# Mutating a minibinder against a trigger factor protein

The target is the trigger factor C-terminal domain-containing protein from Candidatus Woykebacteria.

Target sequence: MADLQKVIDTLKENNVKDEAIAEFVTDLSTLVAQKVQVELTSVLDTDEEMARLDALPDDEMKEQLAALYKEKTGKDIVDVTDEIVDGFVTGFLTEYHKQKLEEQK

Starting binder: EDEDEDEDLENLTDEELLARFVRLSYRDIQEEMRAIGPGDEEERRRYARLIRRLADRAEEAFDRAALDLVGRDRDRRR

Backbone model:
């Protein structure tokens, strides 16, 4: 969240309207949540794992999937979410500052 | 067959990629993997790689859209 504020501030500095910023934040939040879902499900390798999760109600399934992901990778959902957000923030700001440097010449 | 899904992803616009990706849910992924059936773990791994590619393509599309909000070099971006 704190790093996302840098992106929001950058958009404001470039006179992006509040409505567009709100839409951007909503879209980014959705994208991040979906990338988290893809990352977690990517560790499902075996029929046994699939059958076990498939038998569970949604809330229990998500909890067990996060536990399996942590067992296999050492990361929890907060770690994965932070990595995805940091990657986006870093990429956006890097490209933005690169473009800003070109304009100053 | 299996390669057709990859070609479909290549034909999607940025807006189509984002729309398809944001509707994807845990249950959709699990249902597709379950529909492949027991004993075909290789095909389930192939499906997992496909949805990871969809996620990567959707992020690229979103990155382009985010930079367009800044409005700096739109002509060079289009």
């Amino acid at each position: 969240m704190a790093d996302l504020q840098k992106v929001i501030d950058t958009l404001k500095e470039n006179n992006v309207k509040d409505e567009a910023i709100a839409e951007f934040v909503t879209d980014l939040s959705t994208l991040v949540a979906q990338k988290v879902q893809v990352e977690l499900t990517s560790v499902l390798d075996t029929d046994e794992e699939m059958a076990r999760l498939d038998a569970l109600p949604d809330d229990e399934m998500k909890e067990q999937l996060a536990a399996l992901y942590k067992e296999k990778t050492g990361k929890d959902i907060v770690d994965v979410t932070d990595e995805i957000v940091d990657g986006f923030v870093t990429g956006f700001l890097t490209e933005y500052h690169k473009q800003k440097l070109e304009e100053q010449k | 067959e299996d390669e057709d899904e990859d070609e479909d992803l290549e034909n999607l616009t940025d807006e189509e990629l984002l729309a398809r990706f944001v509707r994807l849910s845990y249950r959709d992924i699990q249902e597709e993997m379950r529909a492949i059936g027991p004993g075909d773990e290789e095909e389930r791994r192939r499906y997992a790689r496909l949805i990871r590619r969809l996620a990567d393509r959707a992020e690229e599309a979103f990155d382009r859209a985010a930079l367009d909000l800044v409005g700096r070099d739109r002509d060079r971006r289009r």

All structures and outcomes described here are predictions from a structural model, plausible but untested by experiment.

## Round 1: p.Val70Ile

What happens when Val70, in the binder's third helix, grows into isoleucine?

Result: The mutant ranks about the same, so the starting design remains the incumbent. Valine rests against target Asn14 and Tyr96, and isoleucine also reaches Leu11. That gain may be offset in the binder's second helix, where Gln30 and Arg34 lose some packing.

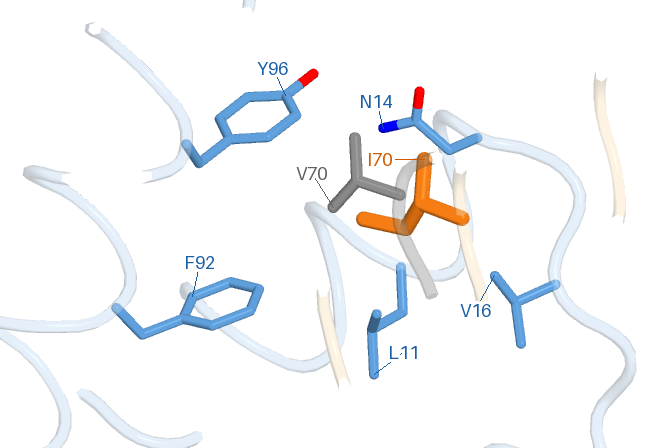
p.Val70Ile, with the old side chain in gray, the new one in orange, and target Leu11, Asn14 and Tyr96 among the residues in blue. Each close-up shows one of several predicted models, with close polar atoms joined by dashes; the description keeps to bonds found in a majority of the models.

## Round 2: p.Ile51Val

Does shortening Ile51 to valine in the binder's third helix matter?

Result: The mutation is predicted to be harmless, but is not kept. Isoleucine only grazes target Val38, whereas valine settles against it. Meanwhile, the second helix loses contacts with target Thr41, Met61 and Lys62, perhaps cancelling any benefit.

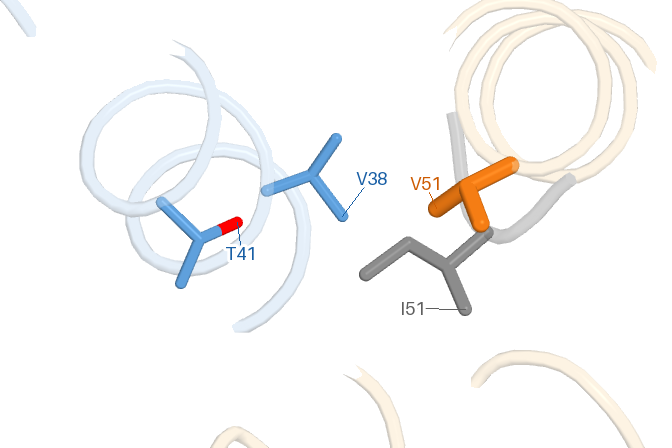
p.Ile51Val beside target Val38 and Thr41.

## Round 3: p.Leu69Ile

How does isoleucine compare with Leu69, late in the binder's third helix?

Result: Predicted binding hardly changes, and the incumbent stays. With its branch closer to the backbone, the side chain leaves target Phe24 for Val16. This looks like an even trade between hydrophobic partners.

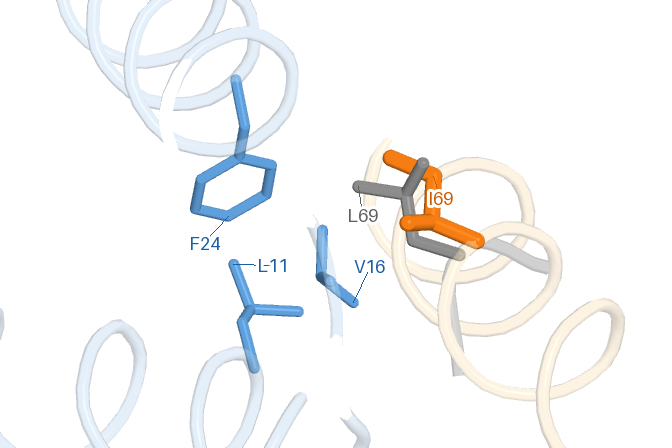
p.Leu69Ile with target Leu11, Val16 and Phe24.

## Round 4: p.Glu59Asp

What if Glu59, midway along the binder's third helix, becomes the shorter aspartate?

Result: This is predicted to impair binding and is dropped. Glutamate lies against target Lys35 and forms a salt bridge with it. Aspartate has the same charge but may lack the reach. The mutant cannot be placed reliably on the target, so that explanation is tentative.

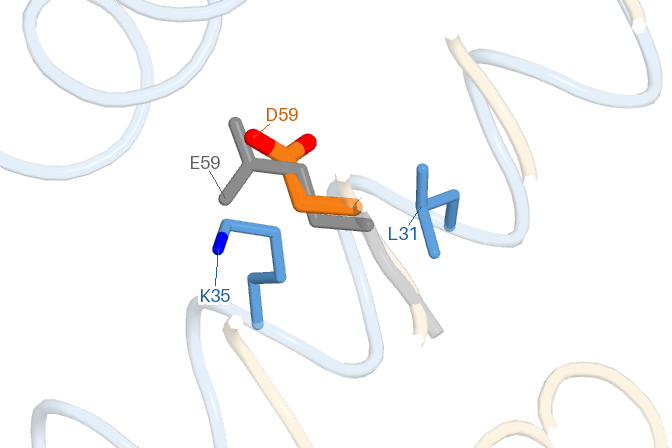
p.Glu59Asp with target Leu31 and Lys35.

## Round 5: p.Gly39Pro

What does proline do in place of Gly39, in the loop between the binder's second and third helices?

Result: The design ranks worse, and glycine stays. Its backbone hydrogen-bonds to target Asp47 in the incumbent. Proline has no amide hydrogen to donate and restricts the backbone, so it could disrupt both the bond and the turn. The mutant's binding mode is too uncertain to confirm either effect.

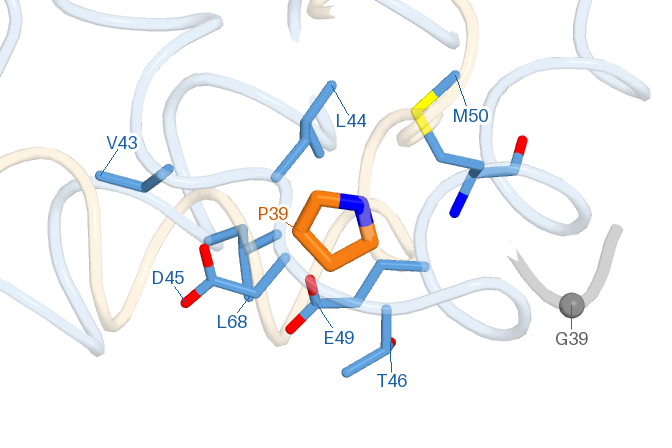
p.Gly39Pro laid onto the incumbent's pose, near target Leu44, Asp45, Thr46 and Met50.

## Round 6: p.Arg27Tyr

How does the binder respond when tyrosine replaces Arg27 in its second helix?

Result: Its ranking holds steady, and the mutation is set aside. Arginine's salt bridge to target Asp58 disappears, and tyrosine finds no lasting partner. That charge pair appears dispensable in this design.

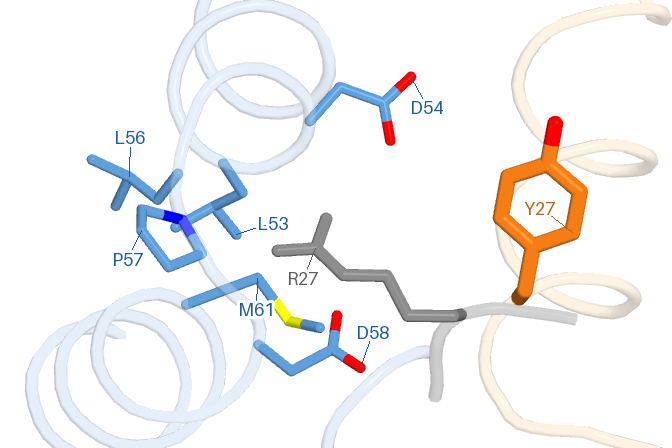
p.Arg27Tyr near target Asp54, Asp58 and Met61.

## Round 7: p.Tyr26Phe

What comes of turning Tyr26, in the binder's second helix, into phenylalanine?

Result: Removing the hydroxyl is predicted to be harmless, though tyrosine is retained. The ring loses target Thr41 but still sits among Gln37, Met61, Lys62 and Leu65, and the backbone hydrogen bond to Gln37 survives. The hydroxyl seems to contribute little.

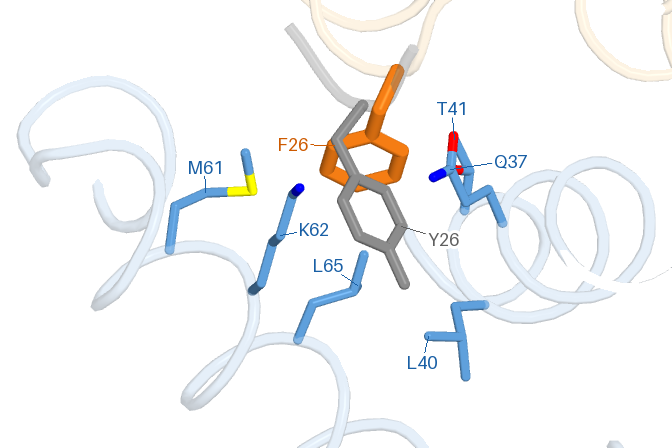
p.Tyr26Phe among target Gln37, Thr41, Met61, Lys62 and Leu65.

## Round 8: p.Leu67Ile

Does exchanging Leu67 for isoleucine in the binder's third helix make a difference?

Result: The two designs rank alike, so leucine stays. Both side chains meet target Phe92 and Glu95, and isoleucine adds Tyr96. Elsewhere, binder Ala55 slips off target Val38, so packing may simply be redistributed.

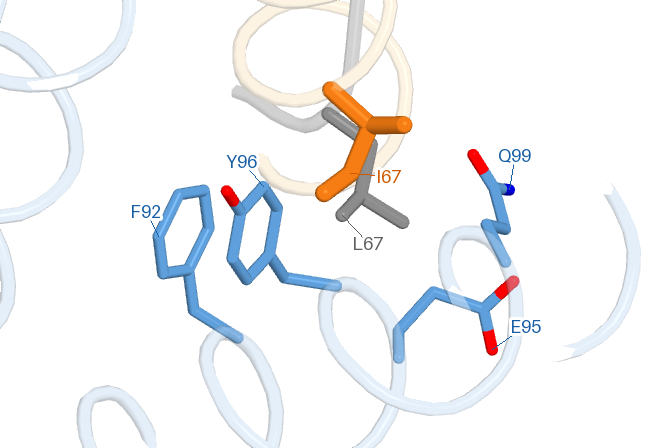
p.Leu67Ile facing target Phe92, Glu95 and Tyr96.

## Round 9: p.Tyr26His

What about histidine, a smaller and more polar ring, at binder Tyr26?

Result: Binding is predicted to be much the same, and the incumbent stands. Of tyrosine's packing partners on the target, only Met61 remains, but the backbone still hydrogen-bonds to Gln37. All three rings tried here preserve these features, which may matter more than the wider packing.

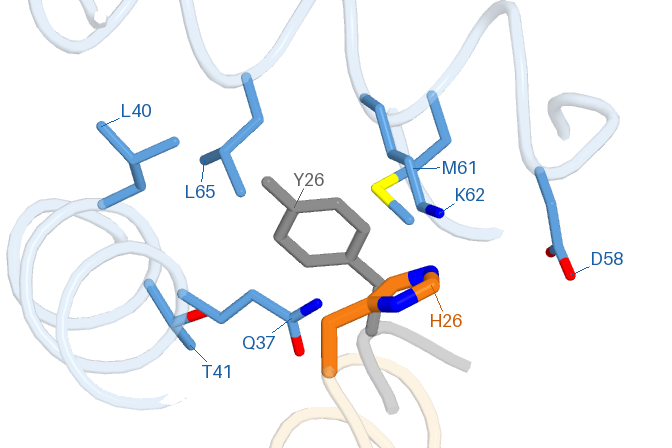
p.Tyr26His with target Gln37, Thr41, Met61 and Leu65.

## Round 10: p.Ile51Leu

How does leucine fare in place of Ile51 in the binder's third helix?

Result: It ranks better, and this design becomes the incumbent. Leucine turns a glancing touch on target Val38 into proper packing. Binder Leu24 also gains a backbone hydrogen bond to target Gln37, while binder Gln30 loses target Met61.

Valine reaches Val38 too, without benefit, so that contact alone is not the explanation. Leucine's shape may let it pack there while keeping the rest of the binder better seated.

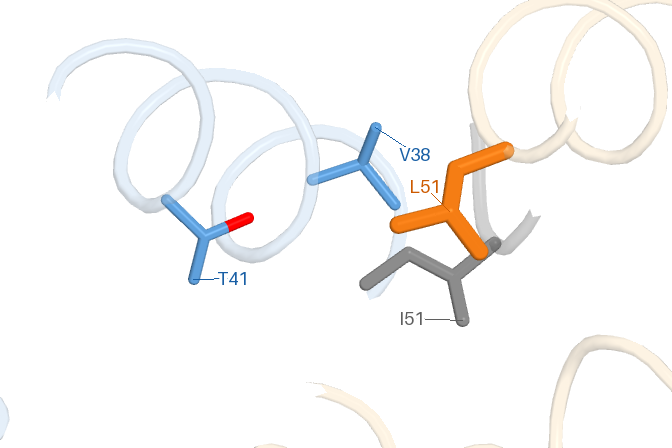
p.Ile51Leu beside target Val38 and Thr41.

## Round 11: p.Leu67Arg

What happens when arginine brings a positive charge to binder Leu67's position?

Result: The predicted effect is neutral, and the mutation is not adopted. In the current incumbent, leucine touches target Phe92, Glu95 and Tyr96. Arginine keeps only Glu95, with no salt bridge, suggesting that contact with those aromatic rings is not essential here.

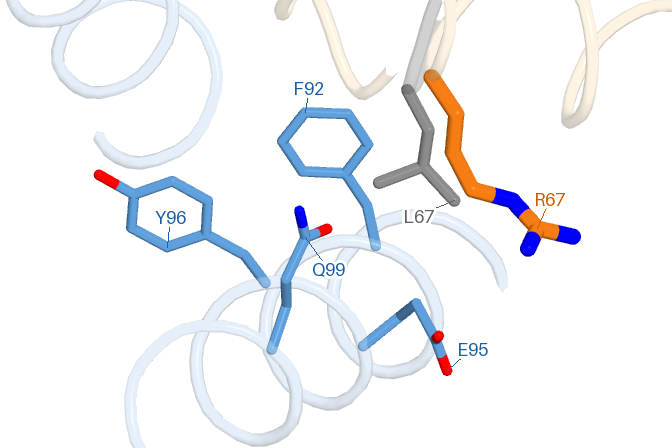
p.Leu67Arg near target Phe92, Glu95 and Tyr96.

## Round 12: p.Arg23Glu

Does it matter if Arg23, in the binder's first helix, becomes the oppositely charged glutamate?

Result: The reversal is predicted to be harmless, and the incumbent is unchanged. Either residue merely brushes target Gln34, which probably explains why the charge matters so little.

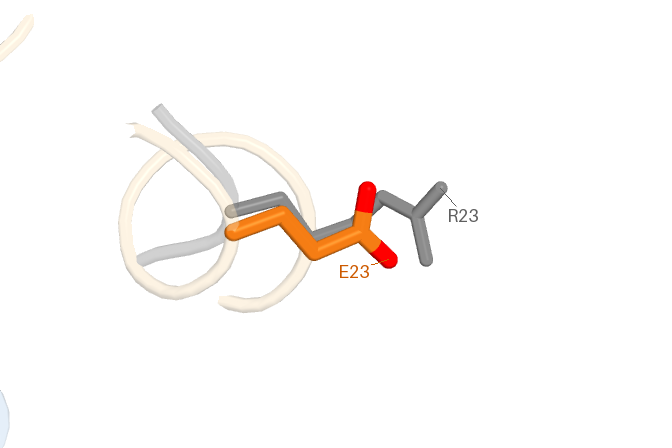
p.Arg23Glu, with no target residue close enough to draw.

## Round 13: p.Arg72His

What does histidine do at Arg72, in the binder's C-terminal tail?

Result: The mutant ranks roughly level with the incumbent and is left behind. Arginine makes only marginal contact with target Glu103, and histidine has no consistent partner. There seems to be little here to lose.

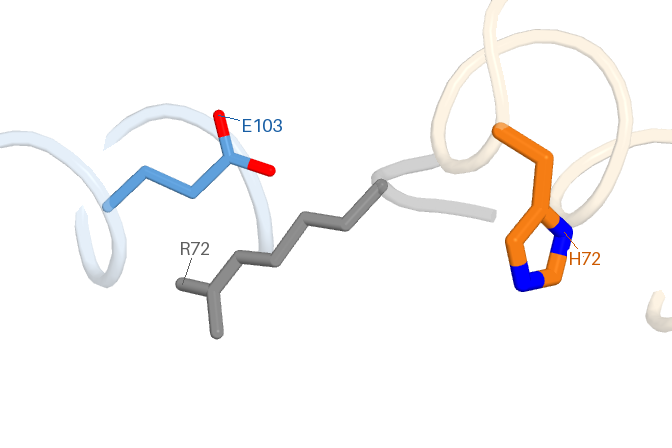
p.Arg72His with target Glu103.

## Round 14: p.Glu59Tyr

How does the binder take to an aromatic tyrosine in place of Glu59?

Result: The mutation is predicted to be harmful and is rejected. The incumbent's glutamate lies against target Leu31 and Lys35. Tyrosine keeps both and adds Ile84 and Phe88, but gives up the salt bridge to Lys35. Binder Asp63 and Leu69 also lose target Phe88 and Phe24, respectively. One possible cost is bringing a polar hydroxyl into hydrophobic surroundings.

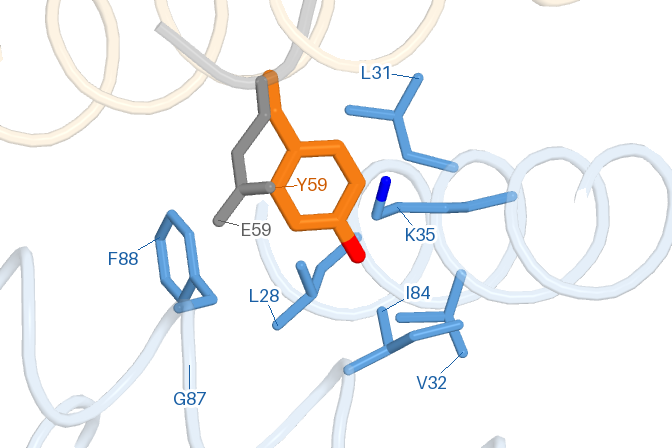
p.Glu59Tyr among target Leu31, Lys35, Ile84 and Phe88.

## Round 15: p.Met33Leu

What if flexible Met33, in the binder's second helix, becomes branched leucine?

Result: No real change in binding is predicted, so methionine stays. Both residues lean on target Met50, and either hydrophobic shape appears adequate.

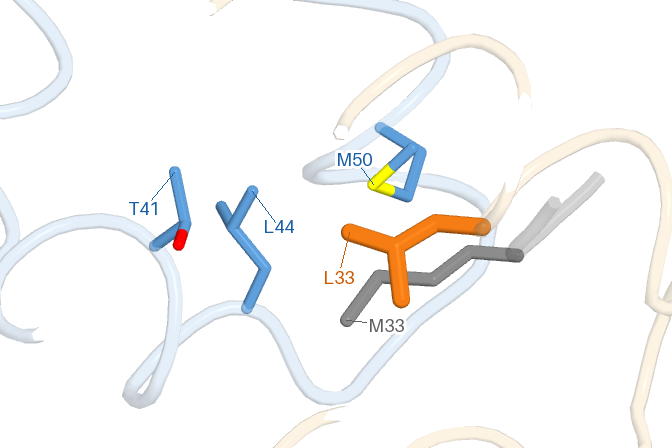
p.Met33Leu beside target Thr41, Leu44 and Met50.

## Round 16: p.Gln30Ile

What follows from replacing polar Gln30 with isoleucine in the binder's second helix?

Result: This is predicted to improve binding, and Ile30 joins Leu51 in the incumbent. Glutamine only skims target Leu53 and Asp54. Isoleucine nestles against both, along with Leu44, Met50 and Met61. This largely hydrophobic patch probably suits a hydrocarbon better than an amide that needs hydrogen-bond partners.

Nearby, binder Tyr26 and Arg34 pick up target Leu40 and Met50, respectively. The gain comes even though binder Glu31 approaches the like-charged target Asp54 and binder Asp56 loses its salt bridge to target Lys35.

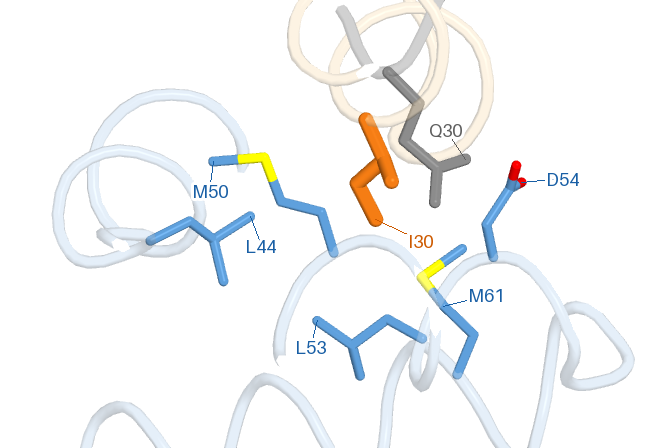
p.Gln30Ile among target Leu44, Met50, Leu53, Asp54 and Met61.

## Round 17: p.Glu59Phe

How does phenylalanine fare at Glu59 in the binder's third helix?

Result: The design ranks far better and takes over as the incumbent. Phenylalanine gives up the salt bridge but still lies against target Leu31 and Lys35, and adds Val32, Ile84 and Phe88. Among the shifts elsewhere, binder Leu18 gains target Leu31, while binder Phe21 loses target Val38.

Covering this hydrophobic patch probably more than repays the lost charge pair. Tyrosine reaches most of the same residues yet ranks worse, which suggests that its hydroxyl is too polar or bulky here. The comparison is imperfect, because only the phenylalanine design also carries Ile30.

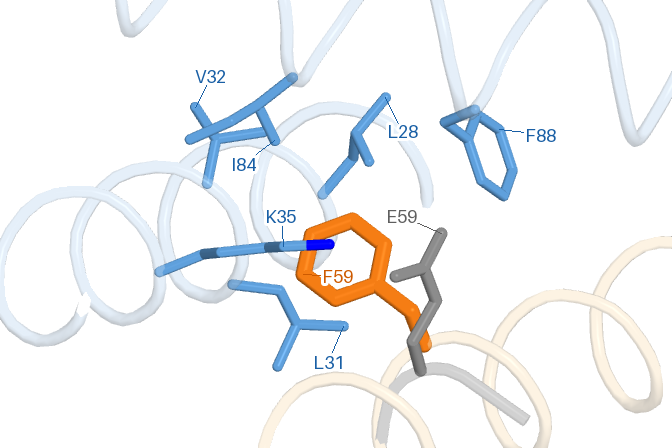
p.Glu59Phe among target Leu31, Val32, Lys35, Ile84 and Phe88.

## The best design: p.Gln30Ile, p.Ile51Leu and p.Glu59Phe

With these mutations, the binder ranks far better than the starting design, and its interface is predicted with confidence.

Final sequence: EDEDEDEDLENLTDEELLARFVRLSYRDIIEEMRAIGPGDEEERRRYARLLRRLADRAFEAFDRAALDLVGRDRDRRR

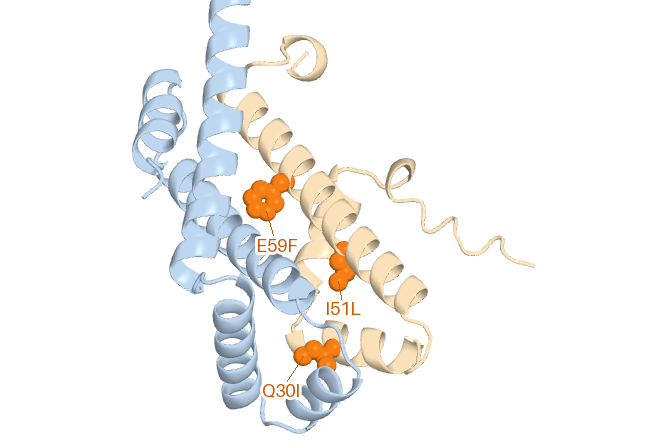
The final complex, with the target in pale blue, the binder in pale orange, and binder Ile30, Leu51 and Phe59 as orange spheres.

## What this target wants from a binder

The predictions favor well-fitted hydrophobic side chains: phenylalanine at binder position 59 against target Leu31, Val32, Ile84 and Phe88; isoleucine at 30 against target Met50, Leu53 and Met61; and leucine at 51 against target Val38.

Around them, the modelled interface rests on binder Phe21 and Phe62, which both meet target Leu31, and on backbone hydrogen bonds to target Gln34 and Gln37. Binder Arg44, Arg52 and Asp56 form salt bridges with target Asp47, Glu39 and Lys35, respectively. None of these interactions is tested directly. Binder position 26 accepts each ring tried, and positions 23, 27, 33, 67, 69, 70 and 72 tolerate their mutations without gain.

The predictions disfavor proline at binder position 39 and aspartate or tyrosine at 59. Extra contacts alone do not guarantee a better ranking: the side chain's shape and polarity apparently have to suit the patch it covers.